Q: What are the two sequences?

A: The target is a NIPSNAP domain-containing protein from Paenibacillus: MCKVFVEYTIDQENRLTYLYYMQKIIKQTGLELFEGTDQPGLFIEIWSDVNYTDYESMKIERLNPIKGSVWESFEDMILGGLSKLHIWHFSNPHTE

The starting design is a 92-residue minibinder: SIYSAEELQRMLAKAKTEEELDGIIREAMKVIEKFKRESDDPIDHEFLRQGAEMLERARGFEEKRSALRQVLKNLKAVEKAIEEAQRRKAQQ

Computed backbone of the complex, before any changes:
């Protein structure tokens, strides 16, 4: 089982707009979204069943979004811009 | 006959009186109603409803200015989403 985690901090002035976009994305993809309990504005996306190849494509898309895509809007909403978006691929630990 | 959210942002930047803000609020409400007609997405409708409520509840210059800043940002986001949805329909 594989998961992709995406982490960033959203500028407070963009919180409502960000959550609006995420509501539409969650509806379309089923990703899970969480906010830091003690860190308001810190968000984590959890994407399930994403293999490593799809993760590599996702990473490119998130860091270099296509013009006109919703991901392009994240540059202005993320505190510090897309260079502060962090993305990782995790899988179940192997027992050998 | 309807101002864009961008034009209303420029008007907001120049506004100095509550009467001017009330004028901008009335125009923002027209944009909300326009987007309600253009979108069939319940997420858009709820976001627009929340914006209208913020404008209706705001009292005094500072609250009205703050509410307008947020709502006009919301309207730019809804506009982008409507344009993308229309573009996808055109491609079917």

Q: Where do they meet?

A: Along a helical stretch of the target, from Gln12 to Lys27. The binder's Ile43, Phe47, Ala77 and Val78 gather around the target's Tyr20, with Phe47 also reaching Leu16. At one end, the binder's Asp41 and Asp44 pair with the target's Lys24; at the other, its Arg69 pairs with Glu13. All structures and outcomes here are predictions, untested by experiment. Each mutant is compared with its parent, the best binder so far.

Q: Is the mutant with Asp41 to Asn, Lys73 to Ile and Arg88 to Lys better, worse or the same?

A: Far worse, by prediction, with no reliable pose. Asn lacks the charge that pairs loop residue 41 with the target's Lys24, and Ile cannot make Lys73's hydrogen bonds to the target's Glu13 and Asn14. Either loss could matter; Arg88 only grazes the target.

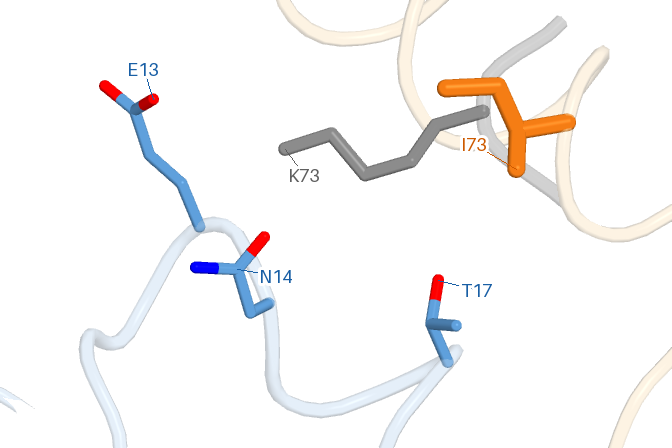
Lys73 to Ile near the target's Glu13, Asn14 and Thr17, with the old side chain gray, the new one orange and target residues blue. Only one of the repeated predictions is pictured each time, with dashes for its possible hydrogen bonds; only those that persist from model to model count as bonds in the text.

Q: Does Arg87 to Tyr hold the target more tightly?

A: Seemingly not; its predicted grip stays similar. This helix 4 arginine just brushes the target's Gly68, and tyrosine makes no lasting contact. The parent stays.

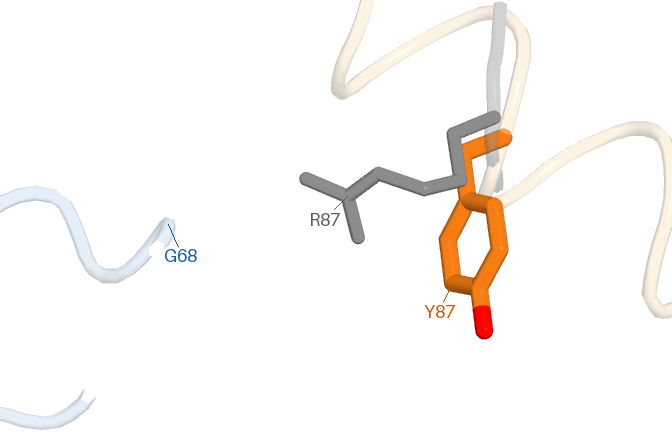
Arg87 to Tyr beside the target's Gly68.

Q: Tell me whether Phe47 to Leu, Val78 to Phe and Lys80 to Gln affect binding.

A: They seem to: predicted binding weakens sharply. Positions 47 and 78 keep their partners, but Gln80 drops the hydrogen bond to the target's Ser73, and the binder's Ile43 and Asp44 lose the target's Tyr20. Redistributing bulk around that ring may unsettle its neighbors.

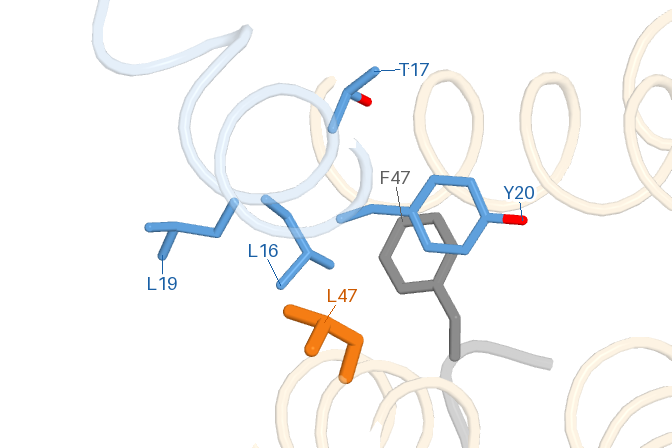
Phe47 to Leu with the target's Leu16, Thr17, Leu19 and Tyr20.

Q: How does Ala77 to Arg compare with the parent?

A: It is predicted to be better, and becomes the new parent. On helix 4, alanine rests against the target's Tyr20 and Tyr21. Arginine keeps both, reaches Thr17 and hydrogen-bonds to Tyr21, while the binder's Phe47 and Met54 gain packing. Its long, polar-tipped chain plausibly suits tyrosines, which offer both rings and hydroxyls.

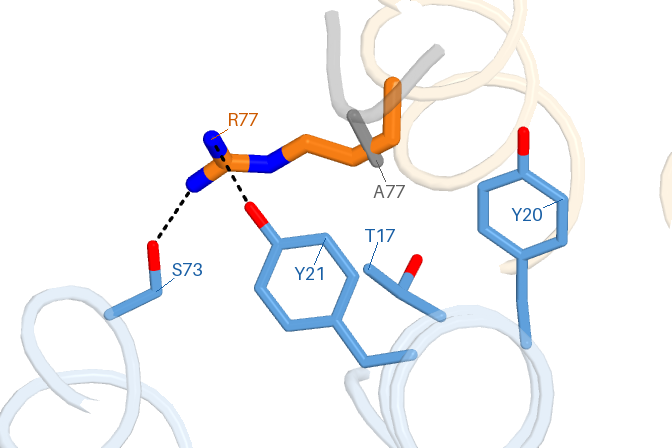
Ala77 to Arg among the target's Thr17, Tyr20, Tyr21 and Ser73.

Q: Do Asp41 to Gly, Ile43 to Met and Arg77 to Lys tighten the hold?

A: Seemingly not; the predicted grip loosens drastically, leaving no trustworthy pose. Glycine removes the salt bridge to the target's Lys24, and the other mutations alter two side chains lying against its Tyr20. Their effects cannot be separated.

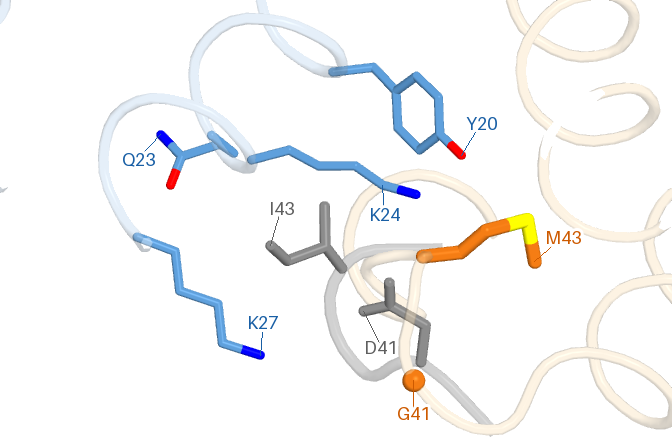
Ile43 to Met and Asp41 to Gly, overlaid on the parent's pose, with the target's Tyr20, Gln23, Lys24 and Lys27.

Q: Does Asp41 to Tyr alone affect binding?

A: It seems to: predicted binding weakens greatly, again without a dependable pose. This isolates position 41. Since the mutants carrying Asn and Gly also lose their pose, the likely common cause is the missing negative charge opposite the target's Lys24, though aspartate may also shape the loop.

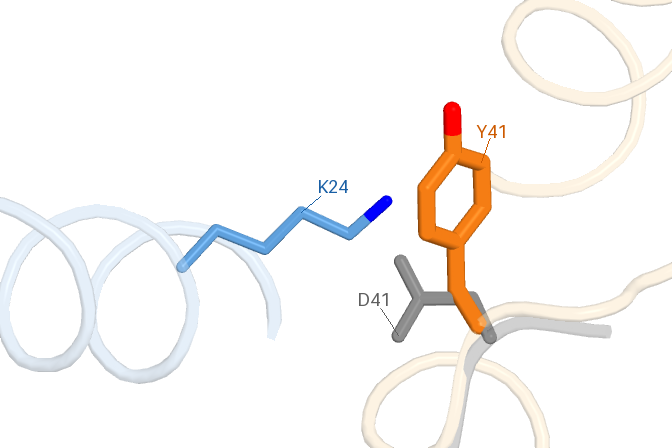
Asp41 to Tyr, overlaid on the parent's pose, beside the target's Lys24.

Q: Is the mutant with Gly51 to Ile, Gln70 to Met and Val78 to Trp better, worse or the same?

A: Far worse in the prediction. Met70 gives up glutamine's hydrogen bonds to the target's backbone at Gln12 and Leu16, while Ile51 still only skims Leu16. Trp78 stays on the target's Tyr20, but the binder shifts and its Ile43 and Phe47 lose contacts, perhaps from crowding.

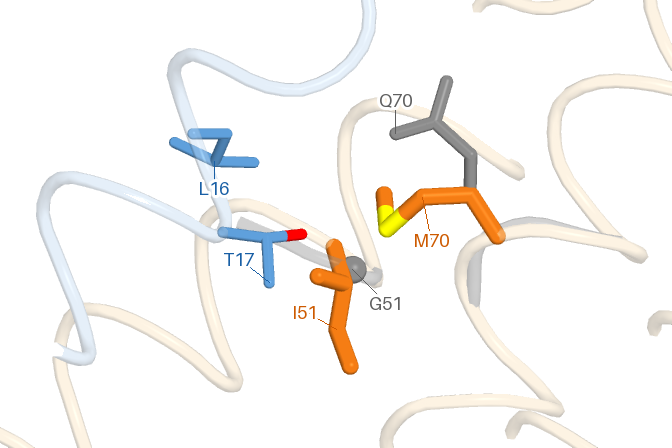
Gln70 to Met and Gly51 to Ile near the target's Leu16 and Thr17, with the parent overlaid on the new pose.

Q: Does combining Met54 to Lys, Glu56 to Arg and Lys64 to Met give a firmer grip?

A: Seemingly not; the modelled grip is much looser. Only Met54, on helix 3, touches the target beforehand, at Leu16. Lysine loses that contact, and the binder's Phe47 leaves Leu16 too. A charge may be unwelcome beside this greasy residue, though the other mutations could act indirectly.

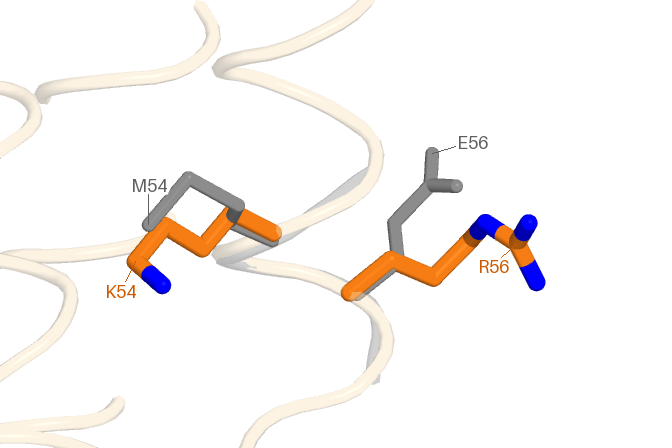
Met54 to Lys and Glu56 to Arg, with the parent overlaid on the new pose and no target residue close enough to draw.

Q: Tell me whether Lys73 to Thr, Arg77 to Trp and Ala81 to Phe change binding.

A: They seem to: predicted binding falls steeply. Thr73 loses lysine's salt bridge to the target's Glu13 and hydrogen bond to Asn14. Trp77 trades the target's Thr17 and Tyr20 for Val70 and Ser73, keeping Tyr21, and Phe81 settles on Tyr20 and Lys24. The pose moves, so the new rings may displace the binder.

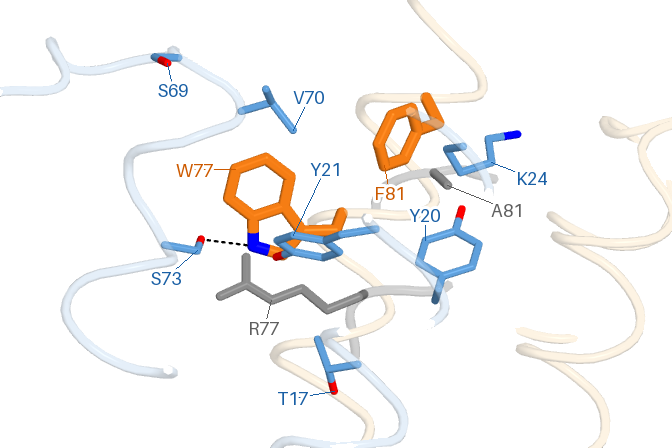
Arg77 to Trp and Ala81 to Phe with the target's Thr17, Tyr20, Tyr21, Lys24, Val70 and Ser73.

Q: Where does the mutant with Phe47 to Trp, Arg69 to His and Gln70 to Ser stand?

A: It is predicted to be far worse. Trp47 touches the same residues as phenylalanine, but His69 loses the salt bridge to the target's Glu13. Ser70 exchanges glutamine's contacts for a hydrogen bond to Glu13's backbone, and the binder's Arg77 leaves the target's Tyr21. The lost charge pair is one plausible cause.

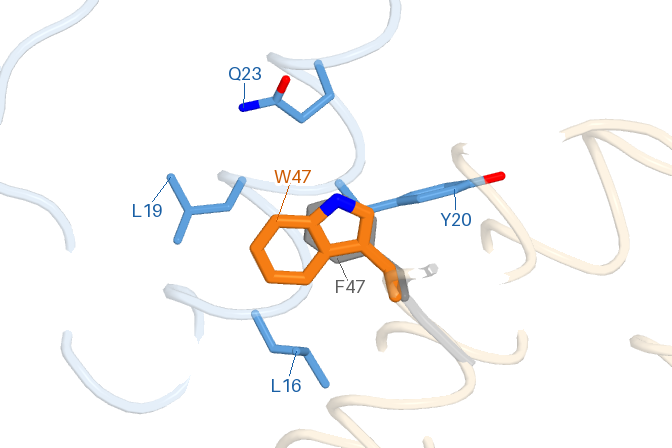
Phe47 to Trp against the target's Leu16, Leu19, Tyr20 and Gln23.

Q: Do Ile43 to Ala, Phe47 to Ile and Asn74 to Ala hold on more tightly?

A: Seemingly not; the predicted grip loosens. Ala43 keeps only the target's Lys24, losing Tyr20, Gln23 and Lys27, and Ile47 no longer reaches Leu19 or Gln23. Ala74 preserves asparagine's contacts. The smaller helix 3 side chains probably cover too little surface, and the binder's Asp44 also loses its salt bridge.

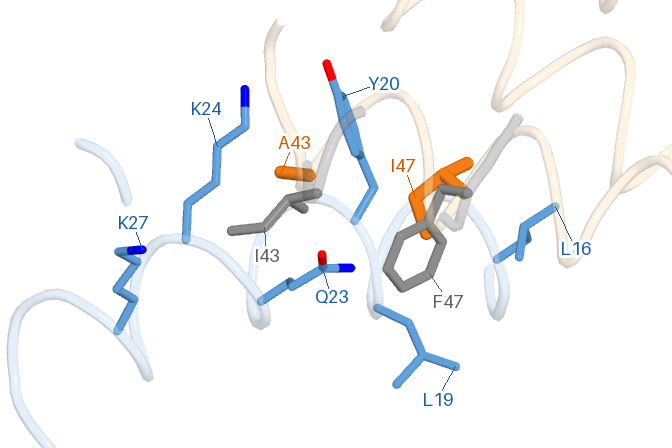
Phe47 to Ile and Ile43 to Ala with the target's Leu16, Leu19, Tyr20, Gln23, Lys24 and Lys27.

Q: Does Glu6 to Asp affect binding?

A: It doesn't appear to in the prediction. This helix 1 position keeps its charge and has no stable target contact either way. The parent still carries only Ala77 to Arg.

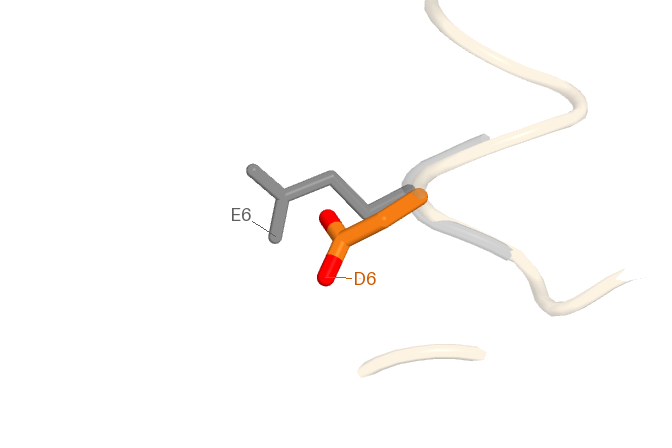
Glu6 to Asp, with no target residue close enough to draw.

Q: Is the mutant with Asp41 to Gln, Gln50 to Val and Ala81 to Trp better, worse or the same?

A: Far worse, as computed, with no convincing pose. Gln50 and Ala81 only brush the target in the parent. Tryptophan might crowd the target's Tyr20 and Lys24, but losing Asp41's charge could be enough.

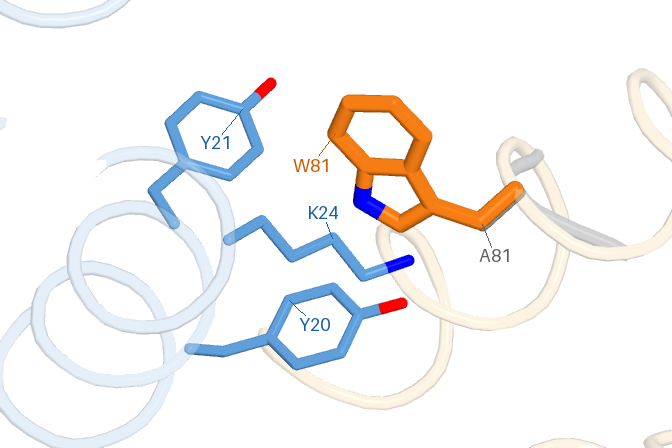
Ala81 to Trp, overlaid on the parent's pose, near the target's Tyr20, Tyr21 and Lys24.

Q: Do Arg10 to Glu, Asn74 to Leu and Arg77 to Ala strengthen the grip?

A: Seemingly yes; the predicted hold is tighter, making this the new parent. Leu74, on helix 4, keeps asparagine's contact with the target's Leu16 and its main-chain hydrogen bond to Thr17, and adds packing on Tyr20. Position 77 returns to alanine, giving up Thr17 and the hydrogen bond to Tyr21, so arginine is dispensable here. Glu10 makes no lasting contact. Leucine filling a hydrophobic gap is the likeliest explanation, though it is not isolated.

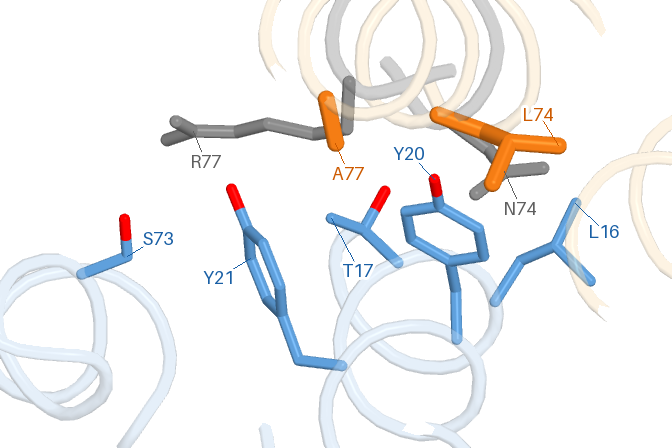
Arg77 to Ala and Asn74 to Leu with the target's Leu16, Thr17, Tyr20, Tyr21 and Ser73.

Q: Tell me whether Phe47 to Met affects binding.

A: It doesn't appear to; predicted binding is similar. Methionine still covers the target's Leu16, Leu19 and Tyr20, missing only Gln23, while the binder's Met54 and Gln70 gain packing. A long, flexible hydrophobic chain apparently can replace the ring. The parent keeps Phe47.

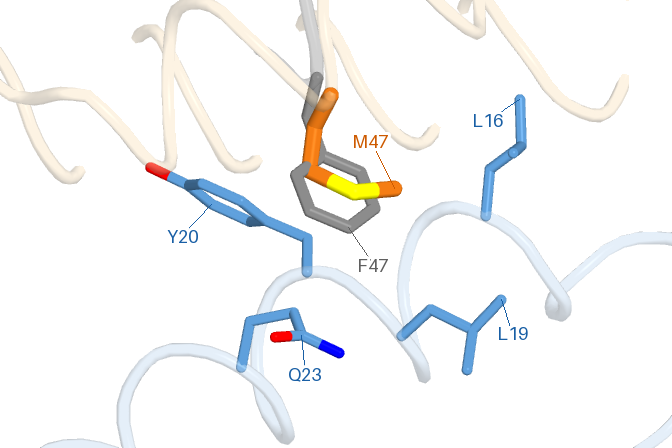
Phe47 to Met with the target's Leu16, Leu19, Tyr20 and Gln23.

Q: How do Leu74 to Ile, Ala77 to Ser and Ala81 to Leu fare against the parent?

A: Worse, by prediction. Ile74 packs against the target's Leu16 and Thr17 but loses Tyr20. Ser77 adds a hydrogen bond to the target's Tyr21, and Leu81 meets Tyr20, Tyr21 and Lys24, yet these additions do not compensate. Isoleucine's earlier branch may fit less well than leucine's.

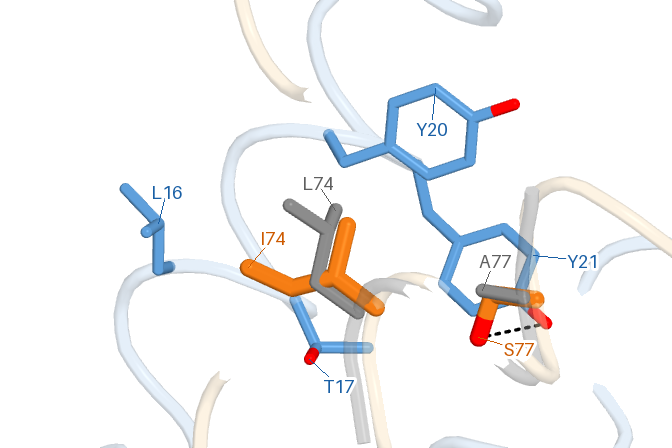
Leu74 to Ile and Ala77 to Ser with the target's Leu16, Thr17, Tyr20 and Tyr21.

Q: Do Gly23 to Ala, Met54 to Leu and Gln70 to Glu hold the target more tightly?

A: Seemingly not; the predicted grip stays similar. Ala23, on helix 2, has no steady contact, and Leu54 grazes the target's Leu16 as methionine does. Glu70 stays on the target's Glu13 and adds packing and a backbone hydrogen bond at Leu16. The contacts don't explain why this brings no gain.

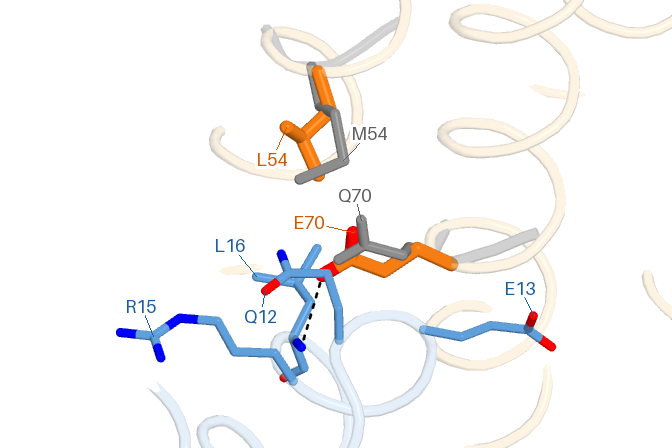
Gln70 to Glu and Met54 to Leu with the target's Gln12, Glu13, Arg15 and Leu16.

Q: Which design is best overall?

A: The one carrying Arg10 to Glu and Asn74 to Leu, with Ala77 restored. It is predicted to bind far better than the start, with a confidently modelled interface: SIYSAEELQEMLAKAKTEEELDGIIREAMKVIEKFKRESDDPIDHEFLRQGAEMLERARGFEEKRSALRQVLKLLKAVEKAIEEAQRRKAQQ

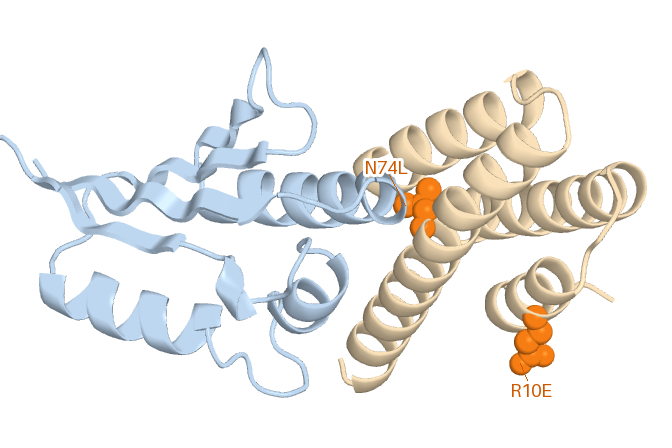
The final complex, with the target pale blue, the binder pale orange and side chains that differ from the start as orange spheres.

Q: What does this target want from a binder?

A: The predictions favor a fitted hydrophobic patch over the target's Leu16 and Tyr20: binder Ile43, Phe or Met at 47, Leu74, Ala77 and Val78. Arg77 helps in the starting design, but the best one does without it.

They also favor complementary charges at both ends. The binder's Asp41, opposite the target's Lys24, has the clearest support, and Asp44 shares that partner. The binder's Arg69 and Lys73 face the target's Glu13, and mutants replacing either fare poorly, though always alongside other mutations.

The predictions argue against neutralizing those charges and, more tentatively, against shrinking Ile43 or adding large rings at 77, 78 or 81. Extra contacts do not reliably improve predicted binding, especially when they displace existing ones around the target's Tyr20.